Editing a minibinder against rat disks large homolog 5-like

The target was disks large homolog 5-like from Rattus norvegicus, possibly a single domain of it: MSLLHNLDKKNIEHREKFQELNKEINFYRNLHSRLLMDQACMKKKLVTLKQESKELHRYLFELNPKDEDEQEKTSNLQTQQNVVSETAGDMA

The starting design was an 86-residue minibinder: DDDDDESEDPPEVHHIIRLAQKIINIIILAKQFRKVTRKLRIVLKFYKALDKVKKKGKSKKGRKDAMRIVAAMKKFRKDLIKDAED

Modelled complex:
Amino acid sequence: MSLLHNLDKKNIEHREKFQELNKEINFYRNLHSRLLMDQACMKKKLVTLKQESKELHRYLFELNPKDEDEQEKTSNLQTQQNVVSETAGDMA
Amino acid sequence: DDDDDESEDPPEVHHIIRLAQKIINIIILAKQFRKVTRKLRIVLKFYKALDKVKKKGKSKKGRKDAMRIVAAMKKFRKDLIKDAED
Repeated sequence: MSLLHNLDKKNIEHREKFQELNKEINFYRNLHSRLLMDQACMKKKLVTLKQESKELHRYLFELNPKDEDEQEKTSNLQTQQNVVSETAGDMA
Repeated sequence: DDDDDESEDPPEVHHIIRLAQKIINIIILAKQFRKVTRKLRIVLKFYKALDKVKKKGKSKKGRKDAMRIVAAMKKFRKDLIKDAED
């Protein structure tokens, strides 16, 4: 990792630049760990919200209606949920 | 028709409002998830670039490339700090 290798007194400059590089690497290691934690937490929250939304949808439109007209409203909401699922990035 | 007395009675309206709120929260959280994923990809790009420079060894070009990568990492860190400001 010696970027500036020039001789005797430059050992100190090399050491300082190496320490600065290590500082940046450590910052990014910590950032990487925090981003992974945030991503996992957000994915868990998304799964929970989608499940709760699905259960509420069933409660509102599937347990009460004896008529098929209520399902037309449900179909519209269901389409929004599906779009959000694709966007929510199970693929990210 | 302002009947605040029936706060306990219209469960269907209450549940519809909750469903709408959950959908809005899903949309907001999905946007945040995408932002975090993009930042994660940028960080991994820096790691890959540093790994390539390490394989070039102590050559003059390898040292120059390492310095350039560190400068880009410092700039990205400053941008992240600015974005984290309230």

All structures and changes in binding described here came from computational prediction rather than from the lab.

The first variant changed the binder's alanine 30 to lysine, and the modelled interface improved greatly. The starting design had no reliable placement on the target, but now Lys30, in the binder's first helix, rested against target Leu46. Lysine's long hydrocarbon stem can cover a leucine that alanine may not reach, which perhaps outweighed the like charge of nearby target Lys50. This became the current lead.

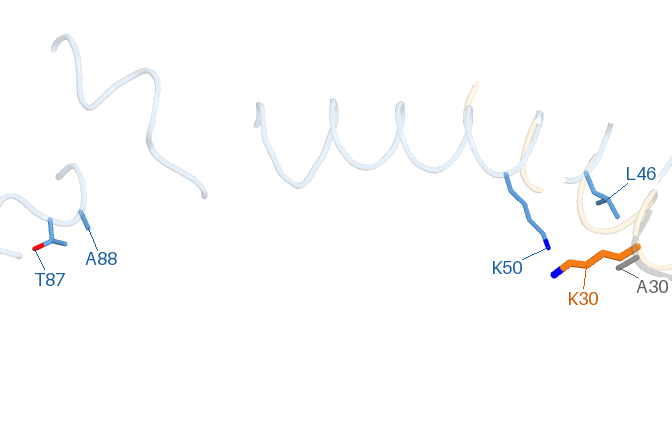
Alanine 30 to lysine near target Leu46 and Lys50, with the old side chain gray, the new one orange and target residues blue. In every panel, a dashed line is a polar contact in that particular model; only those that persist from model to model count as bonds in the text.

Changing isoleucine 23 to histidine, also in the first helix, was predicted to be very damaging. Both side chains only grazed target Ser53, so the local contacts explained little. Farther along, binder Tyr47 lost its hydrogen bond to the target's Tyr28 backbone and its contact with His32. The lead kept isoleucine.

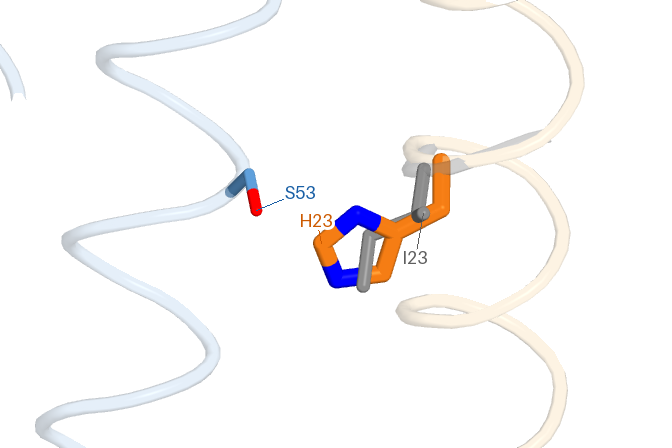
Isoleucine 23 to histidine beside target Ser53, with the old binder overlaid on the new pose.

A variant combining isoleucine 26 to lysine with arginine 63 to glutamine ranked far worse. The binder no longer had a credible placement. Its Ile26 had lain against target Leu49 and Lys50, while Arg63, in the second helix, had no stable partner. Putting a positive charge on that patch was a plausible cause, though neither edit was tested alone, and both were dropped.

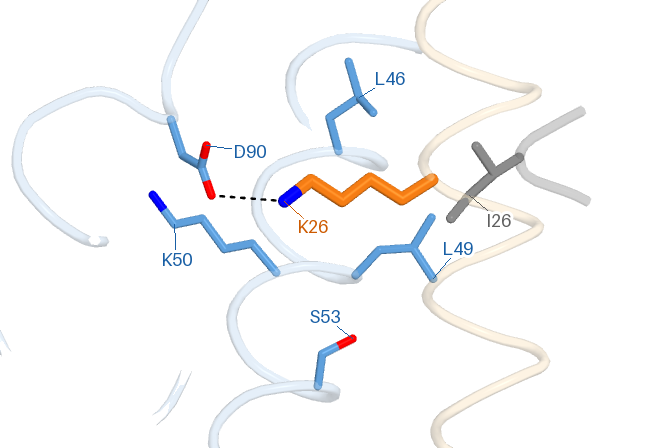
Isoleucine 26 to lysine, shown with target Leu46, Leu49, Lys50 and Ser53.

Phenylalanine 33 to leucine, together with valine 36 to isoleucine, was computed to be strongly unfavorable. The binder's Phe33 had spanned target Gln39, Met42 and Lys43, and the smaller leucine lost Met42. Binder Ile36 merely kept valine's partners, target Leu35, Asp38, Gln39 and Met42. The missing ring may have mattered, but the two effects could not be separated. The lead was unchanged.

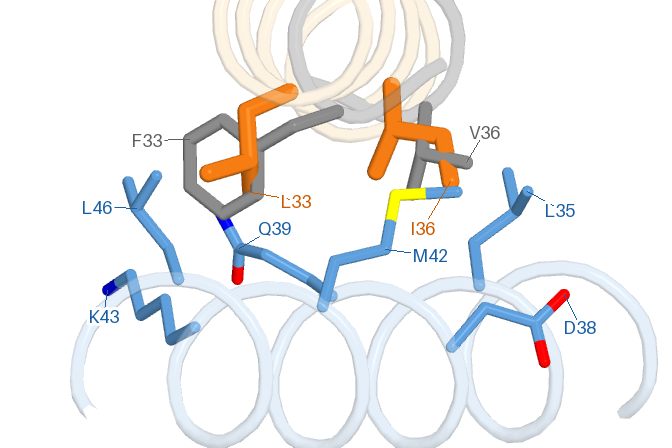
Valine 36 to isoleucine and phenylalanine 33 to leucine, with target Leu35, Asp38, Gln39, Met42 and Lys43.

With methionine 67 changed to aspartate, the modelled interface deteriorated sharply. Neither side chain at this second-helix position touched the target consistently, yet binder Phe46 and Tyr47 both lost interactions with target Tyr28. Aspartate is a poor helix former, so the effect may have passed through the binder's own fold. Methionine stayed.

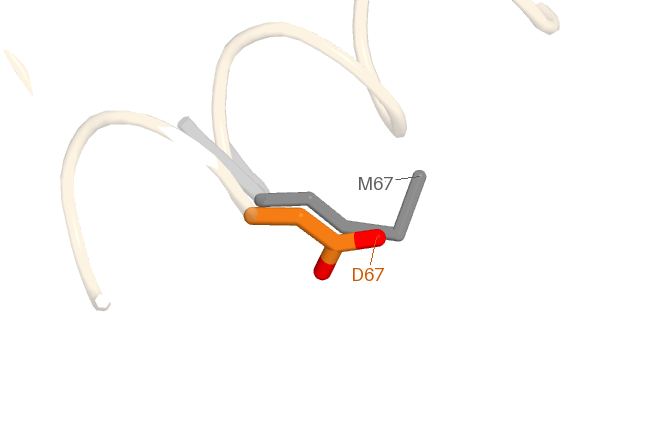
Methionine 67 to aspartate, with the old binder overlaid on the new pose and no target residue close enough to draw.

Leucine 19 to glutamine and leucine 44 to threonine were jointly predicted to be highly deleterious, and neither was kept. The binder's Leu19 had covered target Ser53 and Leu56, whereas glutamine hydrogen-bonded to Ser53 and let go of Leu56. Binder Thr44 formed a hydrogen bond with target His32, which leucine had only brushed. Exposed polar groups already bond with water, so the new bonds may have repaid little of the lost hydrophobic contact.

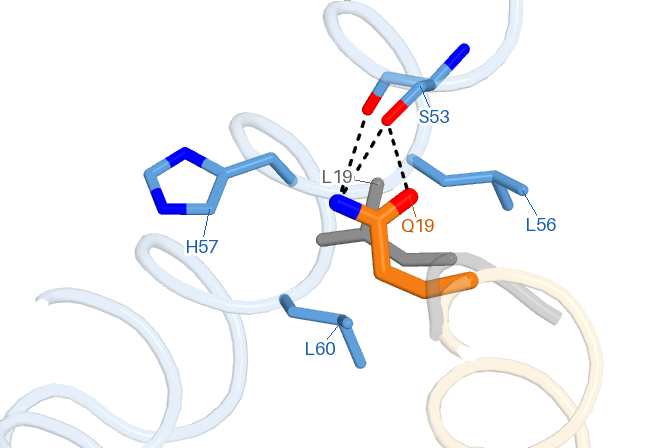
Leucine 19 to glutamine near target Ser53, Leu56, His57 and Leu60, with the old binder overlaid on the new pose.

The next variant paired leucine 40 to isoleucine with alanine 66 to leucine, and it ranked better. Binder Ile40 kept target Leu35 and Leu36 and added Gln39. In the second helix, binder Leu66 reached target Leu21 where alanine had made no lasting contact, and Met73 settled against target Glu24. Broader nonpolar coverage probably helped, although neither edit could take the credit alone. Both entered the current lead.

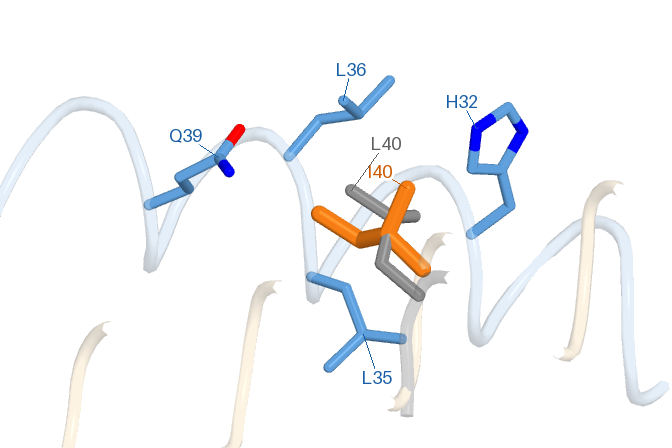
Leucine 40 to isoleucine among target His32, Leu35, Leu36 and Gln39, with the old binder overlaid on the new pose.

Serine 59 to proline, in the loop between the binder's helices, was computed to be very unfavorable. Neither residue engaged the target, but binder Leu66 lost target Leu21, and Tyr47 lost its hold on target Tyr28 and His32. Proline restricts the backbone and may have altered how the helices were presented. The lead retained serine.

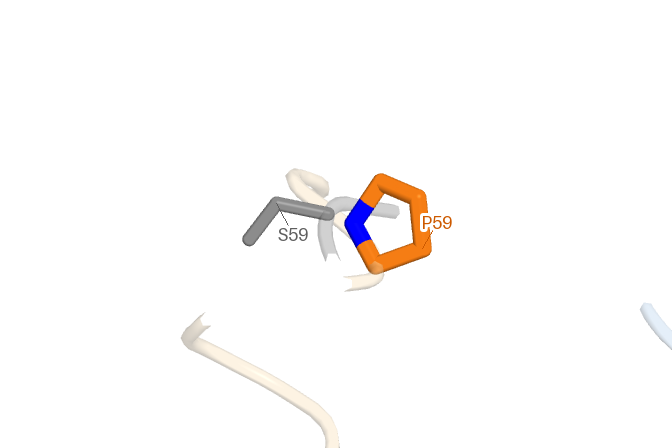
Serine 59 to proline, with the old binder overlaid on the new pose and no target residue within drawing range.

When phenylalanine 46 to methionine was combined with leucine 80 to glutamate, the variant ranked much worse. The binder's Phe46 had leaned on target Tyr28, which methionine scarcely reached. Its Leu80 had met target Phe27, while glutamate found no regular partner. Binder Lys74 also lost its salt bridge to target Glu20. Uncovering the target's aromatic rings was a likely cost, and both edits were discarded.

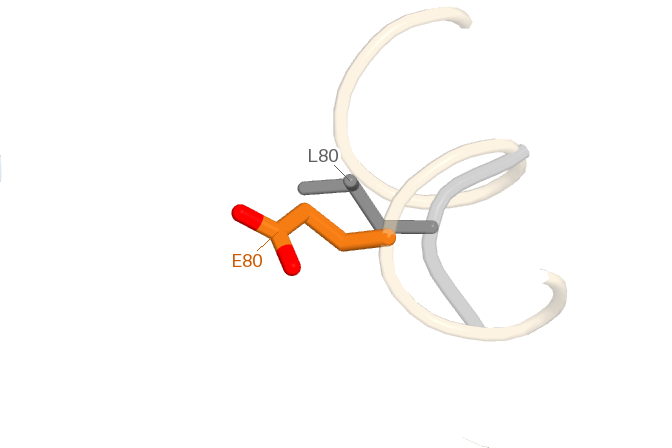
Leucine 80 to glutamate, with the old binder overlaid on the new pose and no target residue near enough to show.

Asparagine 25 to serine, made alongside leucine 50 to tyrosine, was predicted to be beneficial. Binder Ser25 sat against target Leu49, which asparagine had only skimmed. The binder's Leu50 had hardly reached target Leu21, but tyrosine covered Phe18, Leu21 and Ile25 and hydrogen-bonded to Asn22. A broad ring with a polar tip seemed well suited to that patch, though its contribution was not isolated. Binder Tyr47 also traded its bond to the target's Tyr28 backbone for one to His32. This variant became the current lead.

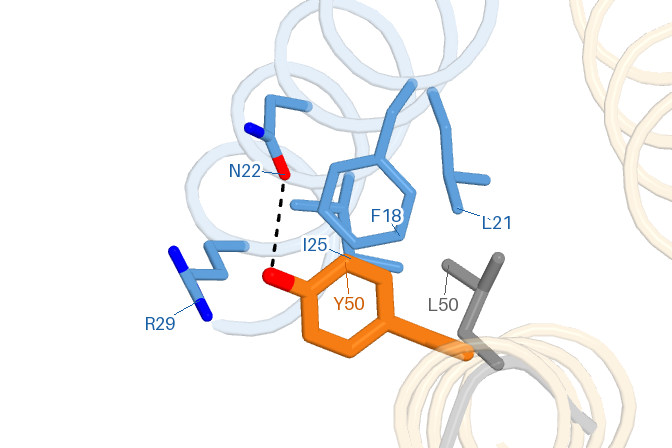
Leucine 50 to tyrosine with target Phe18, Leu21, Asn22 and Ile25, the old binder overlaid on the new pose.

Isoleucine 16 to arginine plus leucine 29 to threonine was predicted to be neutral. Binder Arg16 lay on target Leu60 as isoleucine had, presumably using its hydrocarbon stem. Binder Thr29 kept target Met42 and Leu46 but fell short of Lys45. With no clear gain, the lead stood.

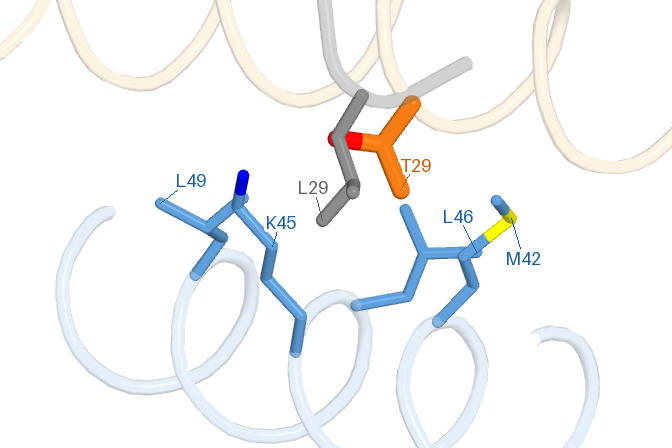
Leucine 29 to threonine beside target Met42, Lys45, Leu46 and Leu49.

Leucine 29 to threonine, this time with leucine 44 to arginine, ranked about level with the current lead. Binder Thr29 again held target Met42 and Leu46. Leucine at binder position 44 had only brushed target His32, and arginine made similarly faint contact with His32 and Leu36, suggesting an edge position with room for a charge. Neither edit was adopted.

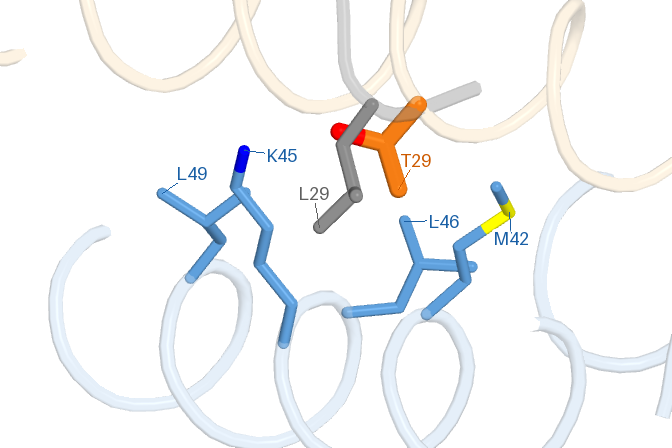
Leucine 29 to threonine, drawn with target Met42, Lys45, Leu46 and Leu49.

Valine 36 to histidine and valine 43 to asparagine made the modelled interface deteriorate badly. Binder His36 added target Asp38 and Gln39 to valine's Leu35 and Met42, and bonded to the Leu35 backbone. Binder Asn43 bonded to the target's Tyr28 backbone and exchanged His32 for Leu31, while Phe46 lost target Tyr28. Burying polar groups against this largely nonpolar surface may have cost more than the bonds returned. Both valines remained.

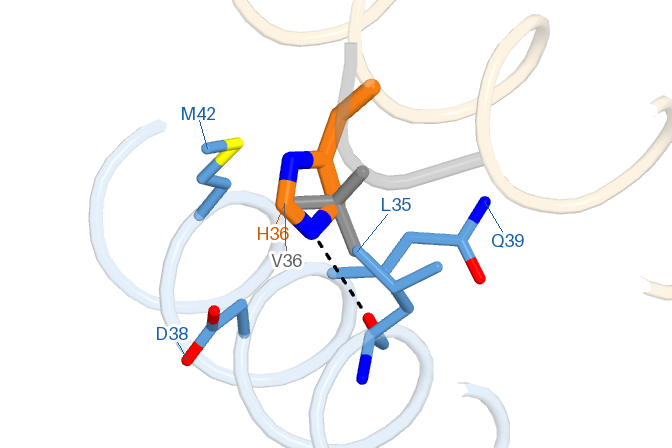
Valine 36 to histidine, shown with target Leu35, Asp38, Gln39 and Met42.

A variant carrying isoleucine 16 to arginine and valine 70 to leucine was predicted to be tolerated, with no real gain. Binder Arg16 again rested on target Leu60. In the second helix, Leu70 kept valine's contact with target Leu21 and swapped Lys17 for Glu20, apparently an even trade. The current lead stayed in place.

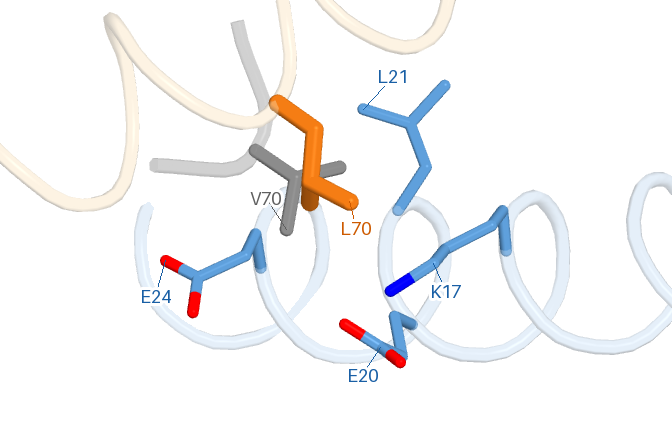
Valine 70 to leucine near target Lys17, Glu20, Leu21 and Glu24.

Leucine 29 to glutamine was computed to be strongly unfavorable and was not kept. Leucine had nestled among target Met42, Lys45 and Leu46, but glutamine only grazed Met42. The binder shifted, and its Arg18 and Lys22 came away from target Leu56. A flexible side chain ending in a polar amide was probably a poor match for this hydrophobic site.

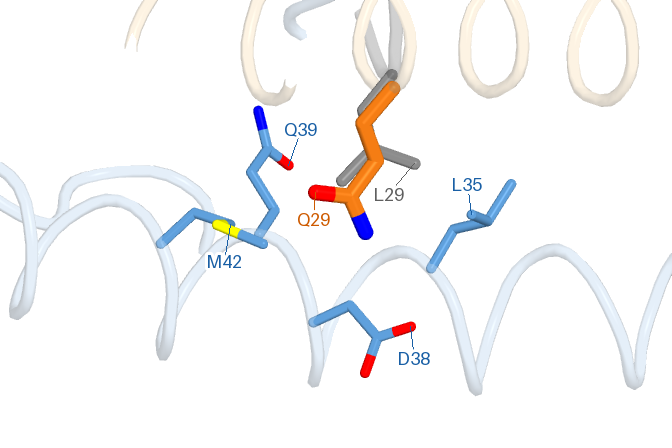
Leucine 29 to glutamine with target Leu35, Asp38, Gln39 and Met42, the old binder overlaid on the new pose.

Leucine 29 to threonine on its own ranked about the same as the current lead, which kept its leucine. Threonine once more gave up target Lys45 while holding Met42 and Leu46. Its methyl group may have preserved the nonpolar contact that glutamine lost, suggesting that those two target residues mattered more than Lys45.

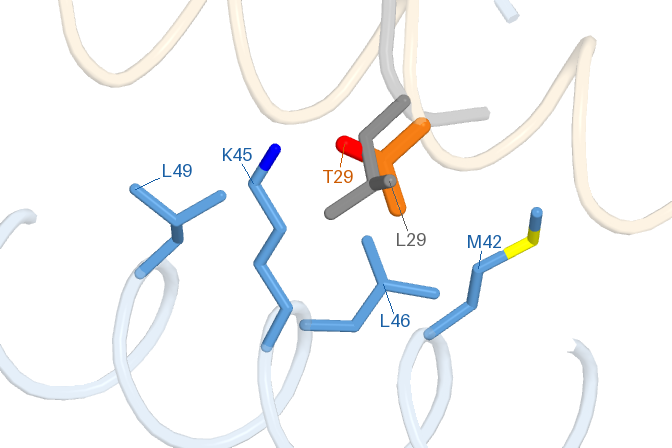
Leucine 29 to threonine alone, with target Met42, Lys45, Leu46 and Leu49.

The best design overall carried the binder edits to Ser25, Lys30, Ile40, Tyr50 and Leu66. It ranked far better than the start and had a confidently predicted interface.

Its sequence was: DDDDDESEDPPEVHHIIRLAQKIISIIILKKQFRKVTRKIRIVLKFYKAYDKVKKKGKSKKGRKDLMRIVAAMKKFRKDLIKDAED

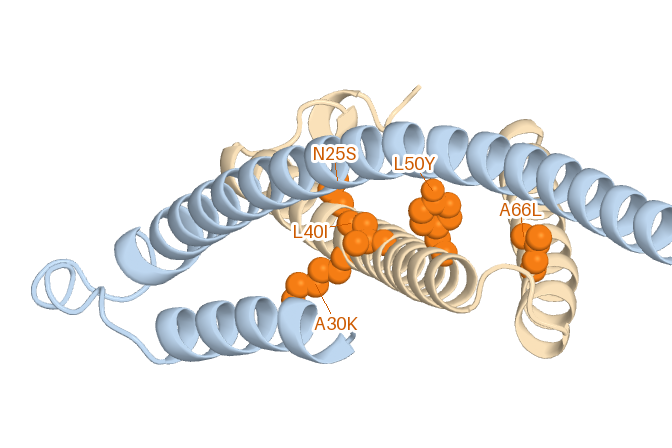
The final complex, with the target pale blue, the binder pale orange and the side chains that differ from the start as orange spheres.

The predictions favor a binder that covers the target's long helical strip of hydrophobic side chains. Along the first helix, that means nonpolar binder residues such as Leu19 on target Leu56 and Leu60, Ile26 on Leu49, and Val36 and Ile40 on Leu35. Binder position 29 favors leucine or threonine against target Met42 and Leu46, and Lys30, the only edit to improve the prediction by itself, adds a long stem over Leu46. Aromatic rings suit binder position 33 at target Met42, position 46 at Tyr28, position 47 at Ile25 and His32, and position 50 at Phe18 and Leu21. From the second helix, binder Leu66 and Val70 add cover on target Leu21, while Lys74 and Arg77 form salt bridges with target Glu20 and Glu24.

The predictions leave room for arginine at binder positions 16 and 44. They disfavor glutamine at 29 and the combinations that put polar groups on other hydrophobic contacts, even when new hydrogen bonds appeared. They also argue against histidine at 23, proline at 59 and aspartate at 67, all positions that had little or no contact with the target when they were edited.